# Binding the edge and face of a β-sheet in Coenzyme PQQ synthesis D

The surface covered by this binder lay along a β-sheet of Coenzyme PQQ synthesis D from Oscillatoriales. It offered a strand edge for backbone pairing, a nonpolar sheet face bordered by acidic and polar loops, and a hydrophobic patch where the strand met a helix. The binder was a 69-residue minibinder.

Target sequence: MNISFTQKVVLTDNFFLAEDEGGIFIVNAQQEGQDFLLDDVAAQMLFALVGSDSIQEAYEDILELEEVDPEVFKNDLLEYIEDLKNDGIIKIIHQKDKLYQEDMVS

Starting binder sequence: RNYYVEVESEKQGLLRVIVIGENVEDVEVFVEEDGNVLITLFYKNGKVIVIEYDDGKFKPVEQFELKEQ

Predicted complex (target, then binder):
Amino acid sequence: MNISFTQKVVLTDNFFLAEDEGGIFIVNAQQEGQDFLLDDVAAQMLFALVGSDSIQEAYEDILELEEVDPEVFKNDLLEYIEDLKNDGIIKIIHQKDKLYQEDMVS
Amino acid sequence: RNYYVEVESEKQGLLRVIVIGENVEDVEVFVEEDGNVLITLFYKNGKVIVIEYDDGKFKPVEQFELKEQ
Repeated sequence: MNISFTQKVVLTDNFFLAEDEGGIFIVNAQQEGQDFLLDDVAAQMLFALVGSDSIQEAYEDILELEEVDPEVFKNDLLEYIEDLKNDGIIKIIHQKDKLYQEDMVS
Repeated sequence: RNYYVEVESEKQGLLRVIVIGENVEDVEVFVEEDGNVLITLFYKNGKVIVIEYDDGKFKPVEQFELKEQ
């Protein structure tokens, strides 16, 4: 799958993030038993992805905060995005097509 | 856009809804008499989903649609 760092990640509408004393969960609003407790690294990546305007911004924000190898982290982030997409938790919004943004005939 | 709603109850402690899906326009959180928490998601298309929270467990308990009137 081809992912561009200019693309944006959003949470699909069936999922939301919640926090209690135990940590941060990805919650499936439509299916019981499909919620996931995130470890700190996973939560940090997901927050950065959904809170940023692009994958590039999320990547740079984490690199500023963490002492990690940029190429190792890049690969880890891309793998995480792919996993989340395959599980239906996120979708990737492509910055494309002006026709998509215009009124129809007008 | 990030959405932030929180509730605190004696039974459940602090619960926060931090991020919601793109098509959710509002979230309400309500503590029931038994101490369980109801999270209600209001979708742009009028769909409403109610999730019950109890001690780290989330259970969808109701779904319906609002009329546009």

All structures and outcomes here were computed, with no experimental check. Each variant was made from and compared with the working design, meaning the best one so far. Mutations always refer to the binder.

## The sheet face and its acidic rim

The first variant, I39Y with F58L, was predicted to impair binding. On binder strand 6, Phe58 had lain across target Phe16, Ala18, Phe25, Val27 and Asp35, whereas leucine reached only Val27 and Asp35. Position 39 on strand 4 still touched target Phe16. Losing the broad aromatic ring was a plausible cause, although neither mutation was tested alone.

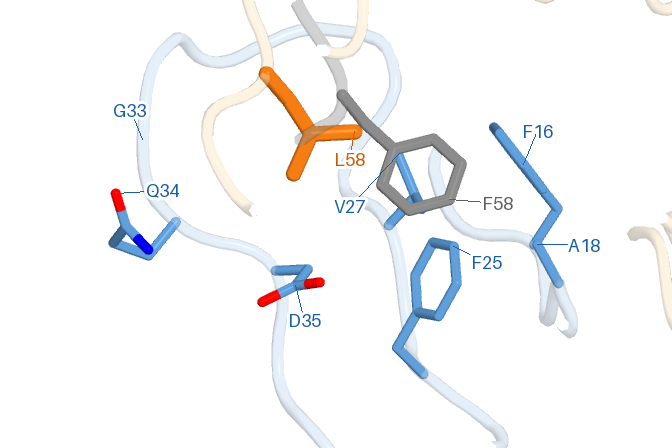
F58L near target Phe16, Phe25, Val27 and Asp35, with the old side chain gray, the new one orange and target residues blue. The close-ups each come from a single predicted structure, whose polar contacts are dashed; the description keeps to bonds found in a majority of the models.

Combining R16N with Y43R also impaired predicted binding. On binder strand 2, Asn16 kept the backbone hydrogen bond to target Glu19 but lost arginine's salt bridge. On strand 4, Arg43 gained a salt bridge to target Asp13 while giving up tyrosine's hydrogen bond to that residue's backbone. The new charge pair apparently did not repay the losses.

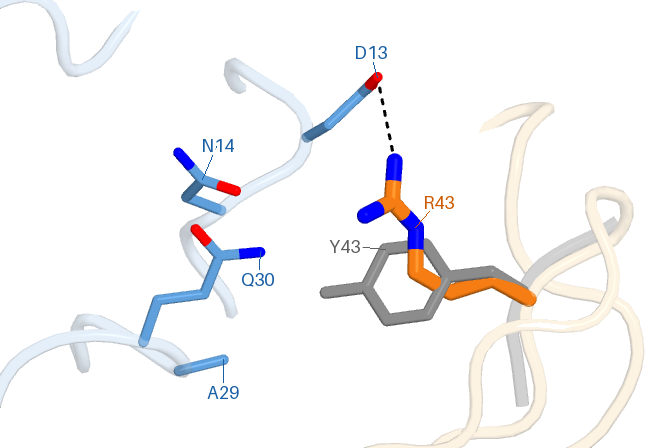
Y43R beside target Asp13 and Asn14.

L14I and Q63E left predicted binding about the same. Before and after, binder position 14 only grazed target Glu19, Asp20 and Glu21, and position 63 hardly reached target Gln30. Such peripheral side chains probably had little to gain or lose.

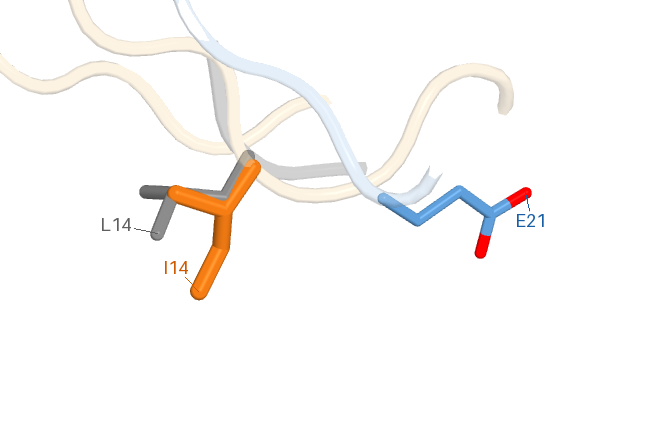
L14I next to target Glu21.

## The strand edge and neighbouring helix

The pair I20Y and V61I made no appreciable difference to predicted binding. Binder Ile20, in a loop, had merely brushed the target, while tyrosine rested against target Leu11, Leu17 and Val50. Binder position 61 had no stable contact in either form. The contacts did not explain why the extra packing brought no benefit.

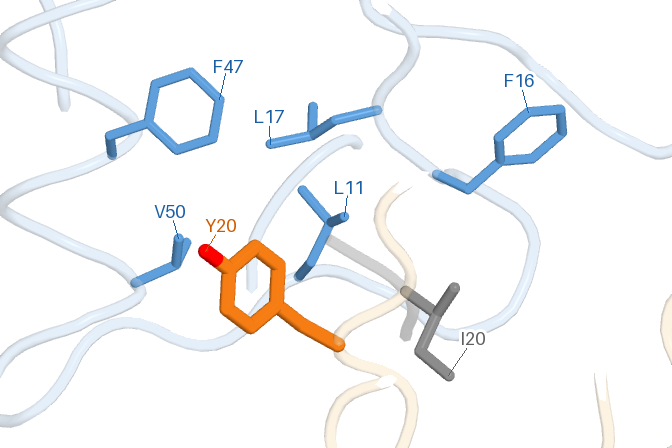
I20Y among target Leu11, Leu17, Phe47 and Val50.

I18Y with D34N was predicted to improve binding. Like isoleucine, Tyr18 on binder strand 2 paired with the backbone of target Leu17 and lay against Leu17, Ala18 and Phe47. It also hydrogen-bonded to target Glu19. A ring with a polar tip plausibly suited this boundary between oily and charged surface. Binder position 34 stayed off the interface, though its contribution was not isolated, and binder Gln63 gained a hydrogen bond to target Gln30. Both mutations entered the working design.

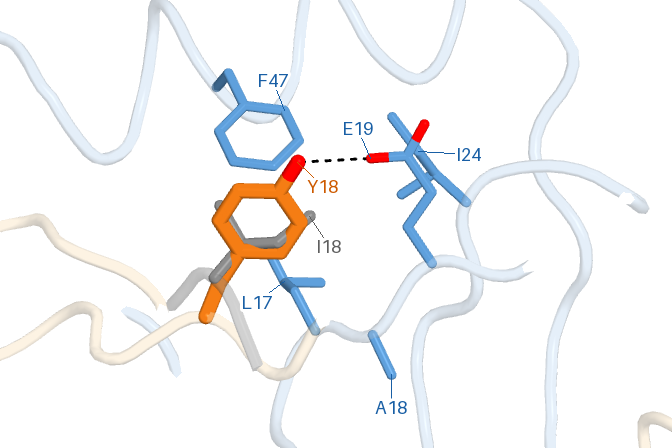
I18Y with target Leu17, Ala18, Glu19 and Phe47.

## Across the strand edge, sheet face and loops

Together, Y18K and F58I were predicted to impair binding severely. The binder could not be placed reliably, so no new contacts could be read. The variant removed rings that had met target Leu17 and Phe47 on one side and target Phe25 and Val27 on the other. A flexible, charged lysine and a smaller isoleucine may have weakened both patches at once.

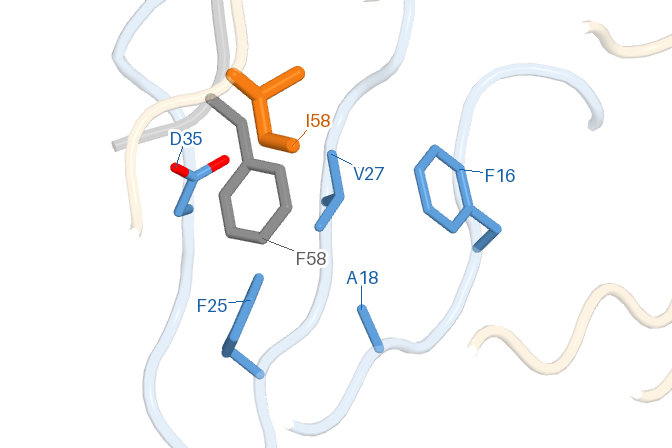
F58I with target Phe16, Ala18, Phe25, Val27 and Asp35.

Predicted binding also fell sharply with I51F and K59Y. On binder strand 5, Phe51 still touched target Phe16 and Ala29, but on strand 6, Tyr59 scarcely reached target Glu32, where lysine had rested. Nearby, binder Phe58 lost target Asp35 and binder Pro60 lost target Ala29. Crowding by the larger ring, removal of a positive charge beside glutamate, or both could have been responsible.

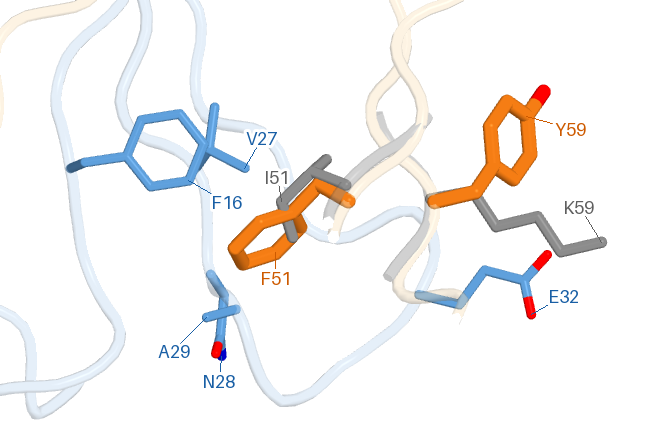
I51F and K59Y near target Phe16, Ala29 and Glu32.

The variant carrying L41T and Q63N was predicted to impair binding. Leu41 on binder strand 4 had covered target Phe16, and binder Gln63 had hydrogen-bonded to target Gln30. Neither replacement held a stable contact, presumably because both were shorter. Threonine was also a more polar partner for an aromatic ring.

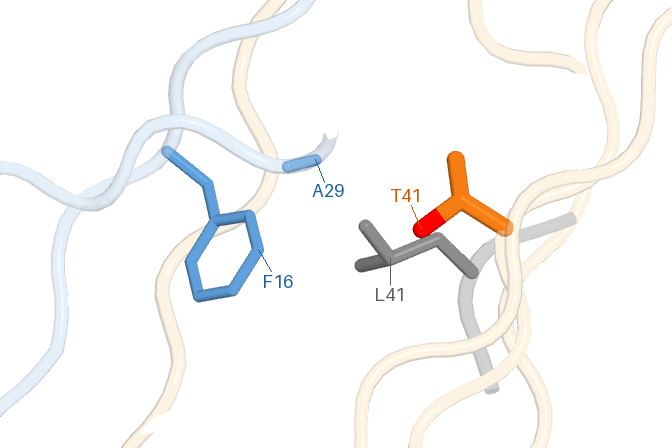
L41T with target Phe16 and Ala29.

With Y18V and K47M, predicted binding was essentially unchanged. Binder Val18 kept the backbone pairing and its contacts with target Leu17 and Phe47, but lost target Ala18 and the Glu19 hydrogen bond. Binder Val19 gained backbone pairing with target Leu17 and packing against Leu11 and Leu17, which may have compensated. Binder Lys47 had only skimmed target Gln30, so methionine gave up little.

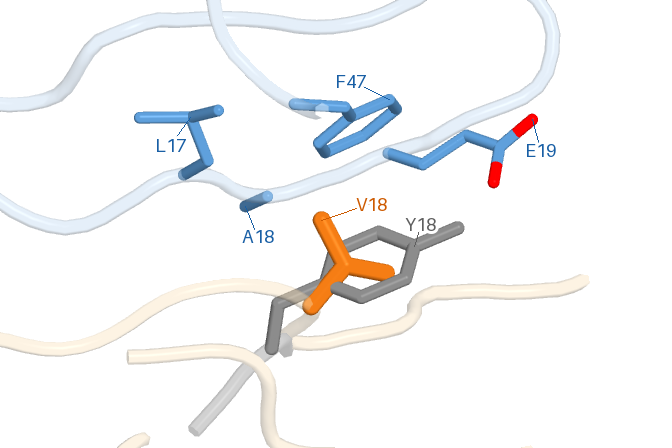
Y18V beside target Leu17, Ala18, Glu19 and Phe47.

L14R plus P60R likewise had little effect on predicted binding. Binder Arg14 stayed marginal despite the acidic target residues nearby. On strand 6, Arg60 exchanged proline's packing against target Ala29 and Gln30 for hydrogen bonds with target Gln31 and Glu32. Binder Ile51, Lys59 and Gln63 also lost contacts, so gains and losses may have cancelled.

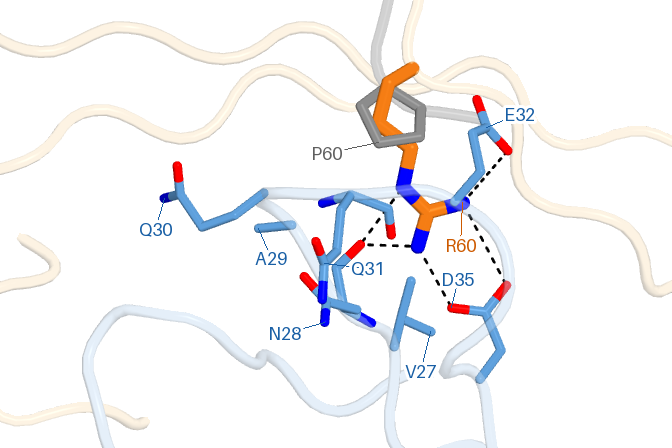
P60R alongside target Ala29, Gln30, Gln31 and Glu32.

Introducing L15D and I20F impaired predicted binding. Binder Phe20 added target Leu11 and Leu17 to the Phe47 and Val50 that isoleucine touched in this working design. On strand 2, binder Asp15 gained a backbone hydrogen bond to target Glu19 but brought a negative charge close to that glutamate. Repulsion may have outweighed the added contacts.

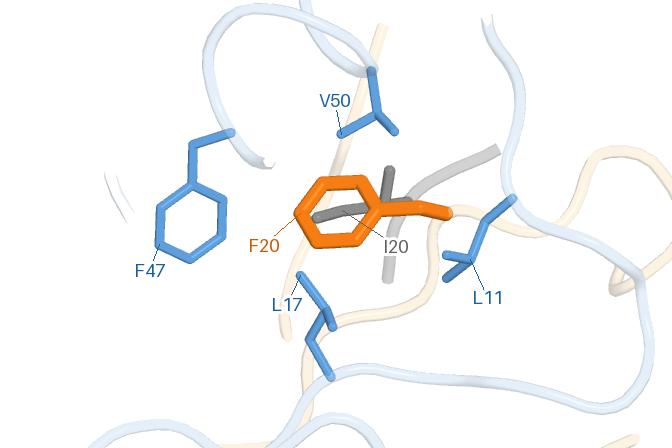
I20F among target Leu11, Leu17, Phe47 and Val50.

L41I and F58I were predicted to impair binding greatly. Binder Ile41 still met target Phe16. Binder Ile58 kept target Phe25 and Val27 and picked up Phe16, but lost Ala18 and Asp35. Binder Asn23 and Tyr43 also lost some of their contacts with target Asp13. Both replacements were hydrophobic, which suggested that shape mattered here: isoleucine branches close to the backbone and lacks a flat ring.

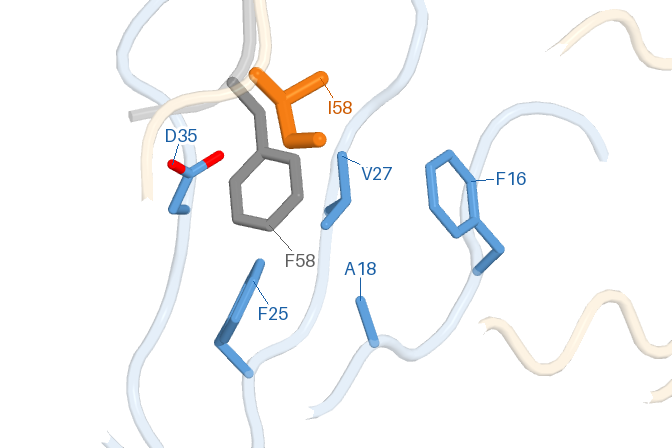
F58I facing target Phe16, Ala18, Phe25, Val27 and Asp35.

Predicted binding held steady with G21S and Q63E. In a binder loop, Ser21 made a hydrogen bond to target Asp13 that glycine had lacked, while binder Glu63 lost glutamine's bond to target Gln30. These may have offset each other, or both may have been worth little in competition with water.

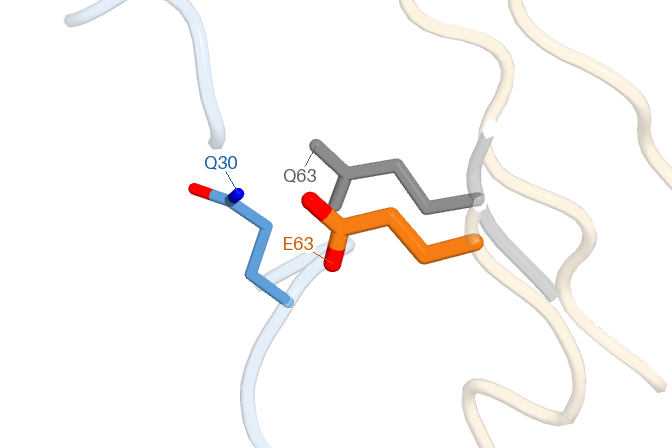
Q63E near target Gln30.

## Binder strand 2 and the adjoining loop

V17F with Y18L caused a large drop in predicted binding. Binder position 17 shifted its contact from target Phe16 to Ala18. Binder Leu18 retained target Leu17 and Phe47 but lost Ala18 and the Glu19 hydrogen bond. Because valine at position 18 had tolerated the same losses, the bulky ring at 17 was the likelier culprit, though it was not isolated.

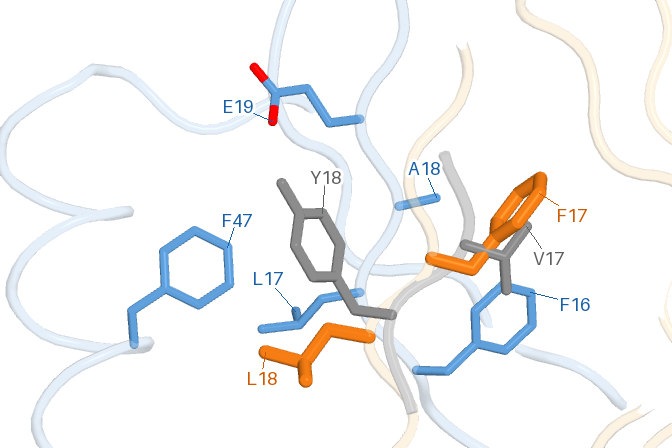
V17F and Y18L with target Phe16, Leu17, Ala18, Glu19 and Phe47.

Pairing I20Y with E62D was predicted to improve binding. Binder Tyr20 kept isoleucine's contacts with target Phe47 and Val50 and added Leu17, spanning helix and strand. Binder Glu22 gained contact with target Val10, while binder position 62 stayed off the interface. I20Y had been neutral alongside V61I, so any benefit from its ring may have depended on binder Tyr18 or the other differences in sequence. Both mutations joined the working design.

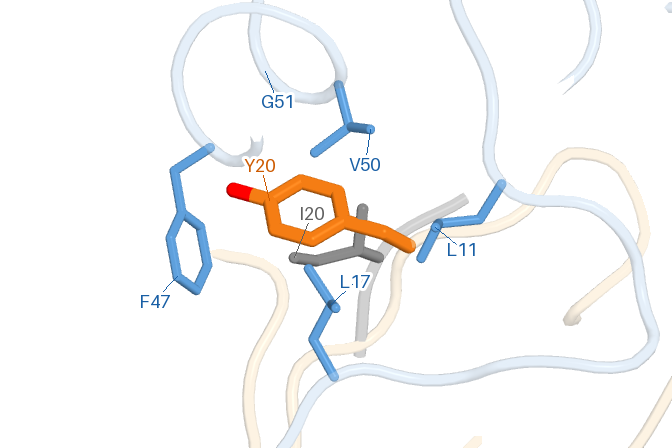
I20Y near target Leu17, Phe47, Val50 and Gly51.

Y18V combined with I51L was predicted to impair binding. Binder Val18 kept only its backbone pairing with target Leu17, and binder Tyr20 also lost target Phe47. Binder Leu51 preserved isoleucine's contacts, although binder Ile39 lost target Phe16. Valine had been tolerated earlier, when it still reached target Phe47, so uncovering that ring may have mattered. An effect of I51L could not be excluded.

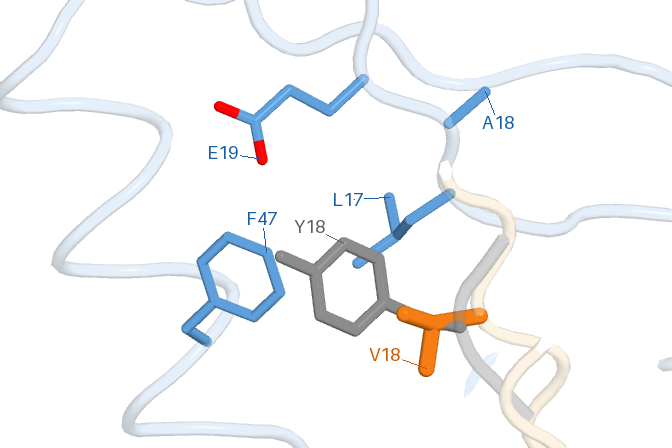
Y18V with target Leu17, Ala18, Glu19 and Phe47.

## The whole interface

The best design overall carried I18Y, I20Y, D34N and E62D. It was predicted to bind better than the start, and its interface was modelled with confidence.

Final binder sequence: RNYYVEVESEKQGLLRVYVYGENVEDVEVFVEENGNVLITLFYKNGKVIVIEYDDGKFKPVDQFELKEQ

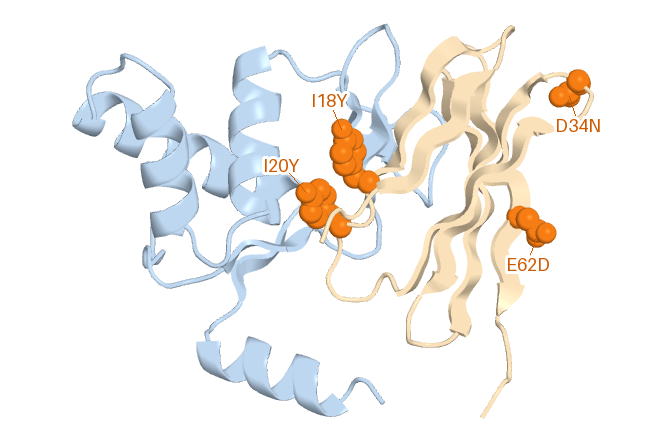
The final complex, with the target pale blue, the binder pale orange and side chains that differ from the start as orange spheres.

Along the strand edge, the predictions favored backbone pairing of binder positions 16 and 18 with target Glu19 and Leu17. They also favored tyrosines at 18 and 20 covering target Leu17, Phe47 and Val50, though the value of each depended on context. On the sheet face, they favored phenylalanine at binder position 58, over target Phe25 and Val27, with moderately sized aliphatic side chains (binder Val17, Ile39, Leu41 and Ile51) around target Phe16. At the acidic rim, the preferred design kept binder Arg16 by target Glu19, binder Lys59 by target Glu32, and hydrogen bonds from binder Asn23 and Tyr43 to target Asp13.

Because mutations came in pairs, the cautions remained inferences. The predictions argued against removing the ring at binder position 58, crowding 17, 39 or 51 with aromatics, shortening or reshaping Leu41, removing the positive charges at 16 and 59, and placing an acid at 15 beside target Glu19.